Substitutions in an antibody Fv directed at a carboxymuconolactone decarboxylase-like protein

The target was a carboxymuconolactone decarboxylase-like domain-containing protein from Actinomycetota.

Target sequence: MDSERRERGLRVLGEVYAADLGITGDKDPYQEITVDHLFADVWTRPGLSIAERRMLVIGVVAALGRADLAELQFSSALARNELTPEQVDEIVVHLTHYVGWPQGSAINDAAQRAIAGHRGDG

Starting Fv, with the heavy and light chains each numbered sequentially: VH: QVQLQESGPGLVKPSETLSLTCAVSGHIYSILDILGWIRQPPGRGLEWIGSILGGGNTHTNPSLKSRATISVDTSKNQFSLKLNSVTAADTAVYYCARGRLILQRLNYWGQGTLVTVSS VL: DIQLTQSPSFLSASVGDRVTIICRASQGIDIFLAWYQQKPGKAPKLLIYAASNLRSGVPSRFSGSGSGTEFTLTISSLQPEDFATYYCQQGLKLPLTFGQGTKVEIK

Predicted starting complex, target first:
Amino acid sequence: MDSERRERGLRVLGEVYAADLGITGDKDPYQEITVDHLFADVWTRPGLSIAERRMLVIGVVAALGRADLAELQFSSALARNELTPEQVDEIVVHLTHYVGWPQGSAINDAAQRAIAGHRGDG
Amino acid sequence: QVQLQESGPGLVKPSETLSLTCAVSGHIYSILDILGWIRQPPGRGLEWIGSILGGGNTHTNPSLKSRATISVDTSKNQFSLKLNSVTAADTAVYYCARGRLILQRLNYWGQGTLVTVSS
Amino acid sequence: DIQLTQSPSFLSASVGDRVTIICRASQGIDIFLAWYQQKPGKAPKLLIYAASNLRSGVPSRFSGSGSGTEFTLTISSLQPEDFATYYCQQGLKLPLTFGQGTKVEIK
């Protein structure tokens, strides 16, 4: 029961980020809920795809000014072929007009780092 | 340009602690970076020892049964490996490496340092 | 742990030959596979990541393919500098694991 939910959460977490983030669900109650509920049950709901849910998260992290989290999301989306570099640029253009130019500039810098990382390693 | 350089003693006695440091040129900023230790016994294949992932959390290979500890000193741009209770089976070339978290791969490797475990 | 098995373990070839190396995973790893080249006395060098993405600066004669459990590294026309040992590595799940290696030698 719990091991099945845990396994699903870890699998979906790895799929969403195209990475093993080393998150086990065992560290504390926050991490437990993150794996066993957020990734096991919320990200798996059929009403929106991973790509569509990621776009919502990108909007949120842009509004919060979290360029580090934006870079992670853009990098995972590029790795999963959810977005092309051109589409990443379009997202930045769009969001800048909602979150303002200071946050848009930081998000653009994160986007360009994600694109460069995707291309520079070949 | 990213460069890595291992340092530490080349000879360690059985039951003692192997201690290595890796100096990294360039900044260690991104949560997308990983820093790792890999070893290769003479004439044999590659074994991942462990890594520091973005955010600072460390993970080690369960096959080492908690003997490995990896730490980072960001003020010195260095990260370290300690391997406790070594035996002759721990004789290997030890590499430090820097890679990407996404699609996990190791882009940059140090030159490697041979550590021999012998009386 | 995810085991990777390479075939062949040893390969003798001439300059100009097409070389194919296979990596098989003990369970599905999607595209989370990298290929490395290692020459004697040197550290491994990343060639390919995400099964098929050629790292910047790697010659176009190298290519990778596959997904799931079977992956292939191909050298379309072997050059003198390509004689080395090749390793695959999975990046899906910790612990990171490597294949046992394929040594490519001159005939």

All structures and changes in binding described here were predicted by computation, and none was confirmed experimentally.

1. The first design changed heavy isoleucine 31 to leucine, in CDR-H1, and predicted binding was essentially unchanged. The isoleucine had rested against target Asp68, in a helix, and the leucine kept that contact while also reaching target Leu72. The two isomers appeared to serve about equally well, and the starting sequence remained the best design so far.

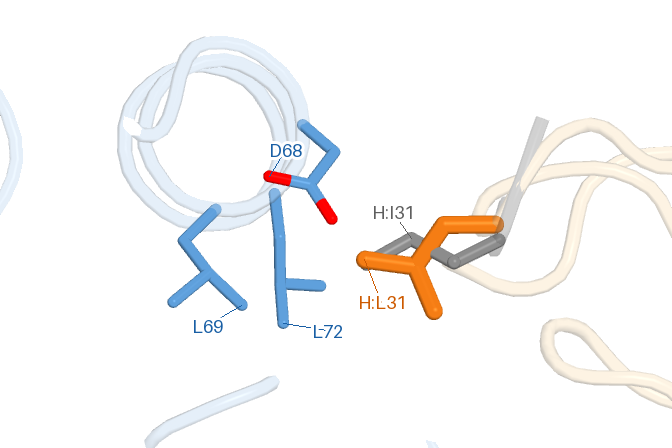
Heavy isoleucine 31 to leucine beside target Asp68, Leu69 and Leu72, with the old side chain in gray, the new one in orange and the target residues in blue. These views use one predicted model apiece and draw its polar contacts as dashes; some don't hold up in repeat predictions, and the text doesn't count them.

2. Changing heavy leucine 53 to aspartate, in CDR-H2, reduced predicted binding. The leucine had lain against Leu21 in a target loop, whereas the aspartate found no lasting partner. Heavy His59 also lost target Gly22, and heavy Gln104 lost its hydrogen bond to the backbone of target Asp20. New hydrogen bonds from heavy Arg105 and Tyr108 to the target backbone, at Gly117 and Asp121 respectively, did not compensate. A carboxylate was probably a poor neighbour for the nonpolar target leucine, loosening the hold on the loop. The substitution was discarded.

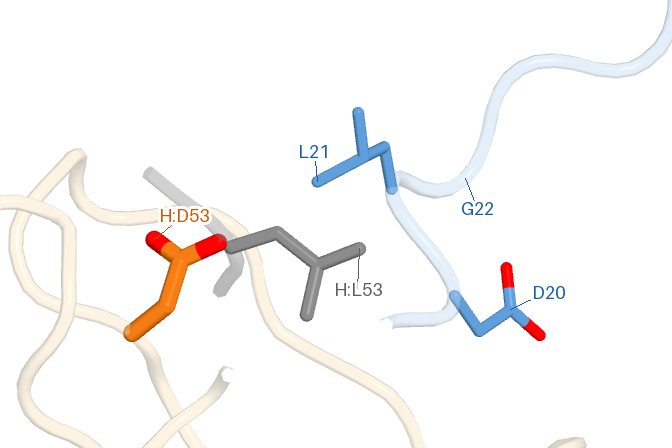
Heavy leucine 53 to aspartate, with target Asp20, Leu21 and Gly22.

3. Two substitutions came together, heavy isoleucine 102 to valine in CDR-H3 and light tyrosine 49 to phenylalanine in the framework, and predicted binding improved. The smaller valine preserved the contact with target Ser75. Light Tyr49 had hydrogen-bonded to the backbone of target His118 and touched target Gly122; the phenylalanine, lacking the hydroxyl, settled against target Gly120 instead. Heavy Arg105 gained a hydrogen bond to the backbone of target Gly117. The target's C-terminal tail may have fitted better this way, but neither substitution could be credited alone. Both were carried forward.

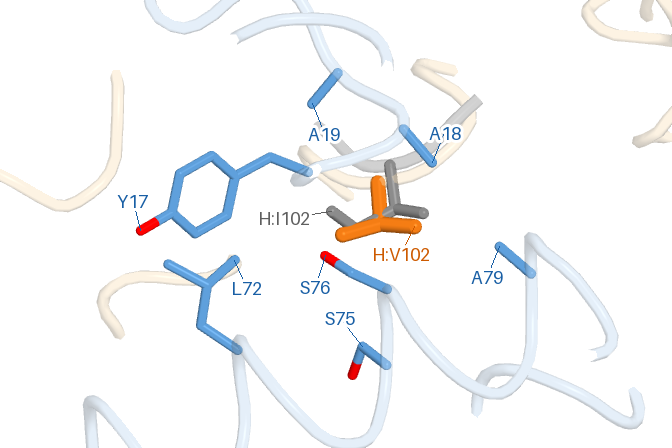
Heavy isoleucine 102 to valine, among target Tyr17, Ala18, Ala19, Leu72, Ser75, Ser76 and Ala79.

4. With the substitution of heavy histidine 59 to asparagine, in CDR-H2, predicted binding stayed about level with the best design so far. The histidine ring had sat against target Gly22, which the smaller amide only grazed, while light Ser56 gained a hydrogen bond to target Asp121. Either the ring contact was worth little or the two changes offset each other. Histidine was retained.

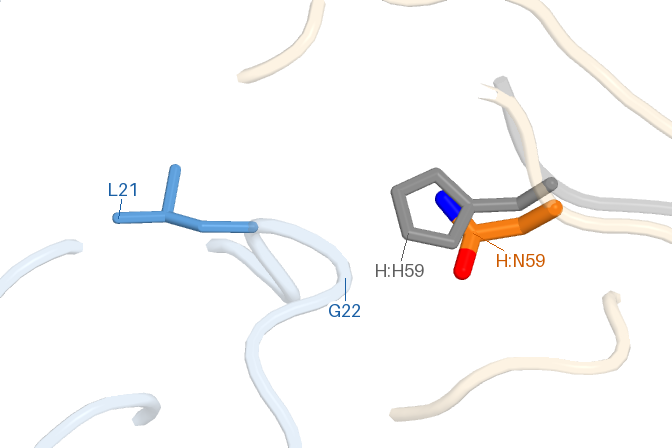
Heavy histidine 59 to asparagine, near target Leu21 and Gly22.

5. The next design changed heavy arginine 100 to aspartate, in CDR-H3, and greatly reduced predicted binding. The arginine had formed a salt bridge with target Glu71. The variant could not be placed reliably on the target, so its contacts were unknown. A likely explanation was that charge reversal both removed the salt bridge and brought a negative charge toward an acidic part of the helix. Arginine stayed.

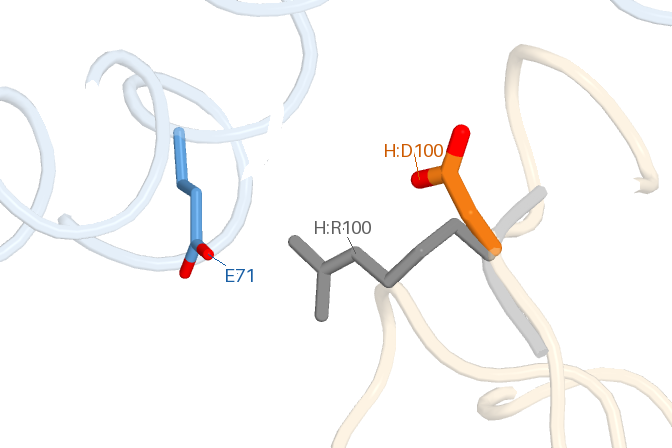
Heavy arginine 100 to aspartate, with the variant laid onto the earlier design's pose beside target Glu71.

6. When heavy leucine 32 to phenylalanine, in CDR-H1, was combined with heavy asparagine 107 to glutamate, in CDR-H3, predicted binding was sharply reduced. The leucine had fitted against target Glu71, Leu72 and Ser75, and the asparagine had just brushed target Gly122. No dependable arrangement of the new complex emerged. The aromatic ring may have crowded the helix, or the glutamate may have been repelled by the target's acidic tail, but the two effects could not be separated. Neither substitution was kept.

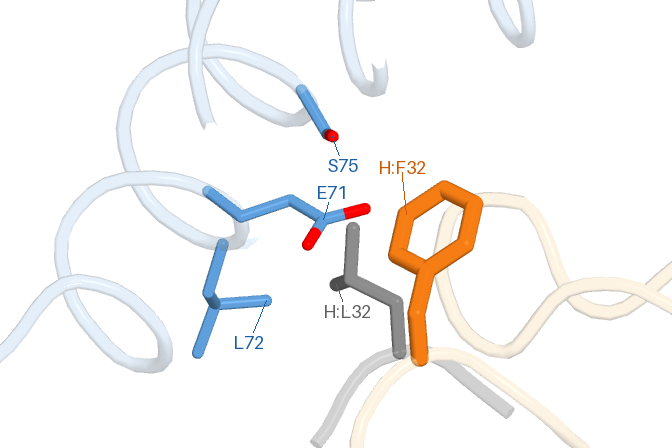
Heavy leucine 32 to phenylalanine, with target Glu71, Leu72 and Ser75.

7. Light leucine 94 to lysine, in CDR-L3, gave reduced predicted binding. The leucine had leaned on target Asp20 and hydrogen-bonded to it through its own backbone. Lysine kept that bond and added both a salt bridge to the aspartate and a hydrogen bond to its backbone, while heavy Tyr108 bonded to the backbone of target Asp121. However, heavy Leu53, His59 and Gln104 lost their respective contacts with target Leu21, Gly22 and Asp20. The new charge pair seemed to come at the expense of the wider grip on this loop, and the design was set aside.

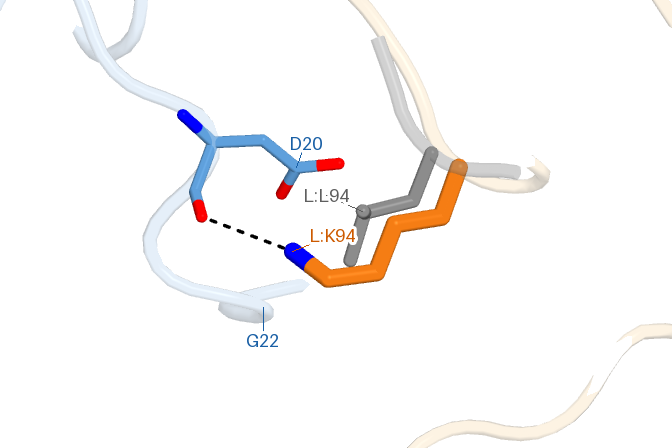
Light leucine 94 to lysine, beside target Asp20 and Gly22.

8. Pairing heavy serine 30 to asparagine, in CDR-H1, with heavy histidine 59 to asparagine left predicted binding practically unchanged. The serine's marginal contact with target Glu71 disappeared, and heavy Asn59 again only skimmed target Gly22. Heavy Asn57 gained a hydrogen bond to the backbone of target Leu21. Together with design 4, this suggested that both positions tolerated a small amide. The pair was not adopted.

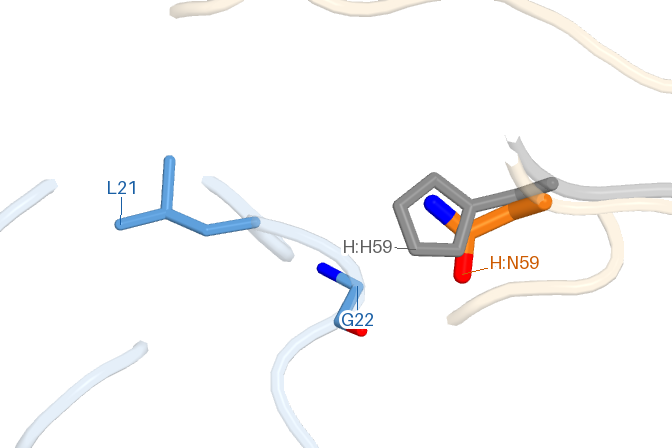
Heavy histidine 59 to asparagine in design 8, with target Leu21 and Gly22.

9. Light serine 56 to leucine, in CDR-L2, made no appreciable difference to predicted binding. The hydrogen bond between its backbone and that of target Gly120 survived, consistent with an interaction that does not use the side chain. The leucine also lay against target Asp121, but a charged, probably exposed residue offers little hydrophobic surface to bury. Serine was kept.

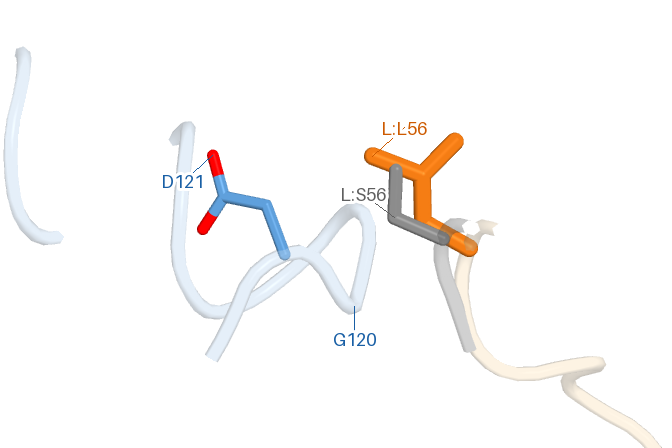
Light serine 56 to leucine, next to target Gly120 and Asp121.

10. After the change of light phenylalanine 32 to tyrosine, in CDR-L1, predicted binding was much the same. Both rings covered target Ala18, and the added hydroxyl made no hydrogen bond to the target. The shared ring apparently supplied the useful contact, and the best design so far stood.

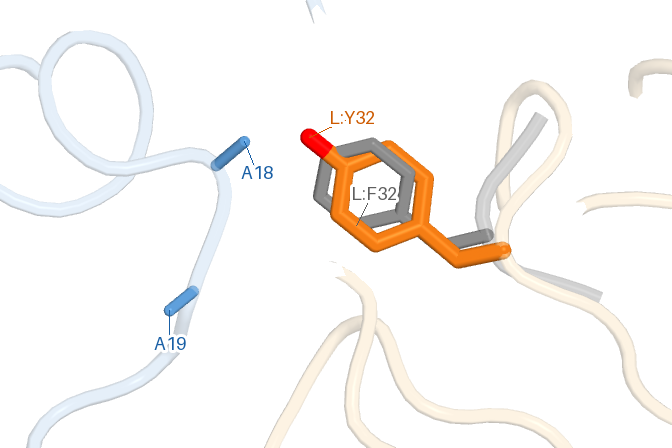
Light phenylalanine 32 to tyrosine, with target Ala18 and Ala19.

11. The substitution of heavy leucine 32 to alanine improved predicted binding. Whereas leucine had touched target Glu71, Leu72 and Ser75, alanine reached only Glu71. In exchange, heavy Arg100 gained a hydrogen bond to target Ser75, heavy Val102 met target Ser76, and light Ser56 came against target Asp121. Removing bulk plausibly let CDR-H3 sit closer to the helix. That reading also fitted design 6, although the phenylalanine there had not been tested alone. The alanine variant became the best design so far.

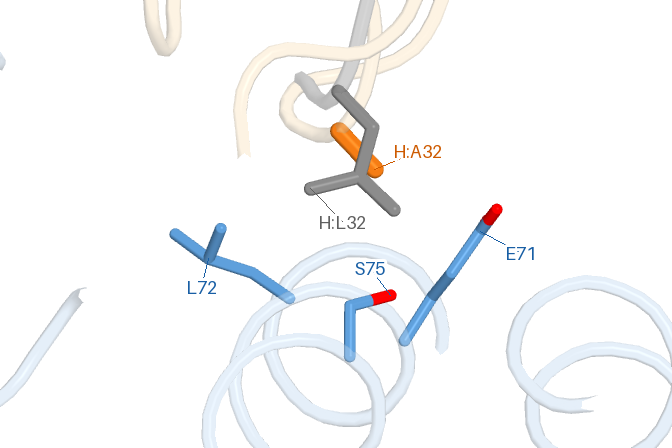
Heavy leucine 32 to alanine, with target Glu71, Leu72 and Ser75.

12. Changing heavy isoleucine 34 to valine, in CDR-H1, led to improved predicted binding. Neither residue made a persistent contact with the target, and the only difference elsewhere was the loss of the hydrogen bond from heavy Gln104 to the backbone of target Asp20. The contacts did not explain the gain, although an indirect effect on loop shape was possible. Valine was carried forward.

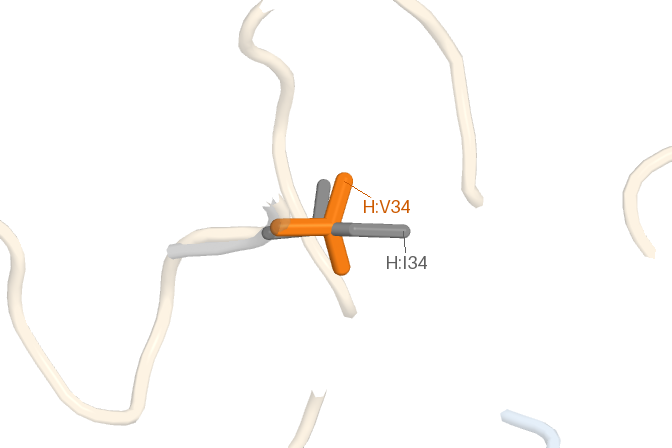
Heavy isoleucine 34 to valine, with no target residue close enough to be drawn.

13. For light isoleucine 31 to asparagine, in CDR-L1, predicted binding was effectively unchanged. Neither side chain engaged the target consistently, which probably explained why exchanging a hydrophobic group for a polar one mattered so little. Isoleucine remained.

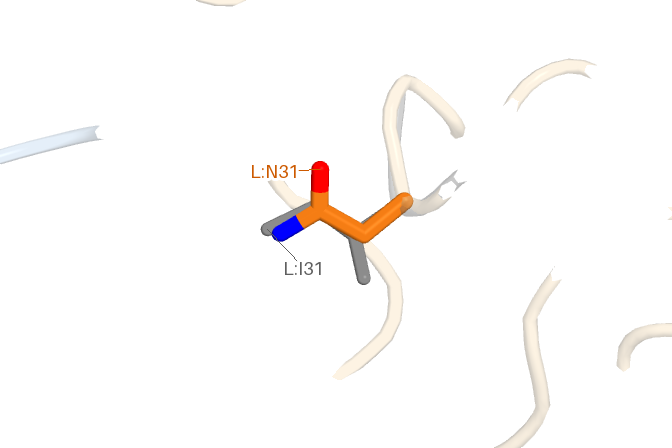
Light isoleucine 31 to asparagine, with no target residue near enough to appear.

14. A design changing light leucine 92 to lysine, in CDR-L3, showed about the same predicted binding as the best design so far. Both residues made only glancing contact with target Asp20, and the lysine formed no salt bridge. Mere proximity to an opposite charge appeared to bring no benefit, and leucine was retained.

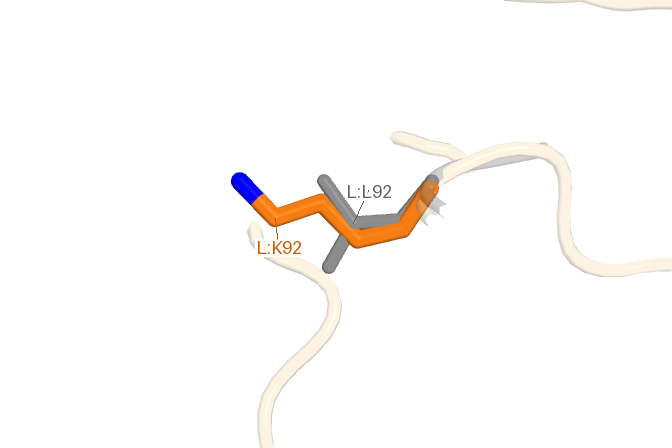
Light leucine 92 to lysine, with no target residue close enough to be shown.

The best design overall was design 12, whose predicted binding was greatly improved over the start and whose interface was modelled with confidence. It carried heavy leucine 32 to alanine, heavy isoleucine 34 to valine, heavy isoleucine 102 to valine and light tyrosine 49 to phenylalanine.

Final sequence: VH: QVQLQESGPGLVKPSETLSLTCAVSGHIYSIADVLGWIRQPPGRGLEWIGSILGGGNTHTNPSLKSRATISVDTSKNQFSLKLNSVTAADTAVYYCARGRLVLQRLNYWGQGTLVTVSS VL: DIQLTQSPSFLSASVGDRVTIICRASQGIDIFLAWYQQKPGKAPKLLIFAASNLRSGVPSRFSGSGSGTEFTLTISSLQPEDFATYYCQQGLKLPLTFGQGTKVEIK

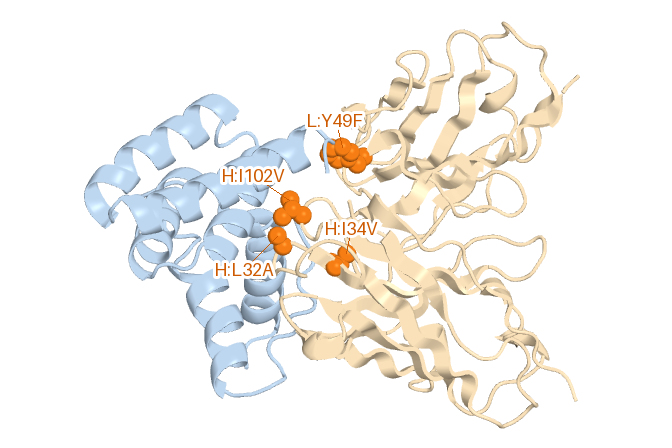
The whole final complex, with the target in pale blue, the binder in pale orange and the side chains that differ from the start as orange spheres.

The predictions favored a binder that held three parts of the target at once. Along the helix containing target Glu71 and Ser75, they favored arginine at heavy 100 to engage both residues, a small side chain at heavy 32, and aliphatic residues at heavy 31 and 102. The target loop from Ala18 to Gly22 was met largely by nonpolar side chains: heavy Leu53 and Leu101, light Leu94 and an aromatic ring at light 32, with heavy Leu103 bridging loop and helix. The target's C-terminal end was held by light Phe49 and by hydrogen bonds, mostly to its backbone, from heavy Arg105, heavy Asn107 and light Ser56. Of these positions, heavy 101, 103 and 105 were never varied. Away from direct contact, valine was preferred to isoleucine at heavy 34.

The predictions disfavored reversing the charge at heavy 100, combining a bulky ring at heavy 32 with an acid at heavy 107, and replacing the loop-facing leucines with aspartate at heavy 53 or lysine at light 94. Added contacts did not reliably improve predicted binding, whereas every design that improved it had made a side chain smaller while largely preserving the surrounding interface.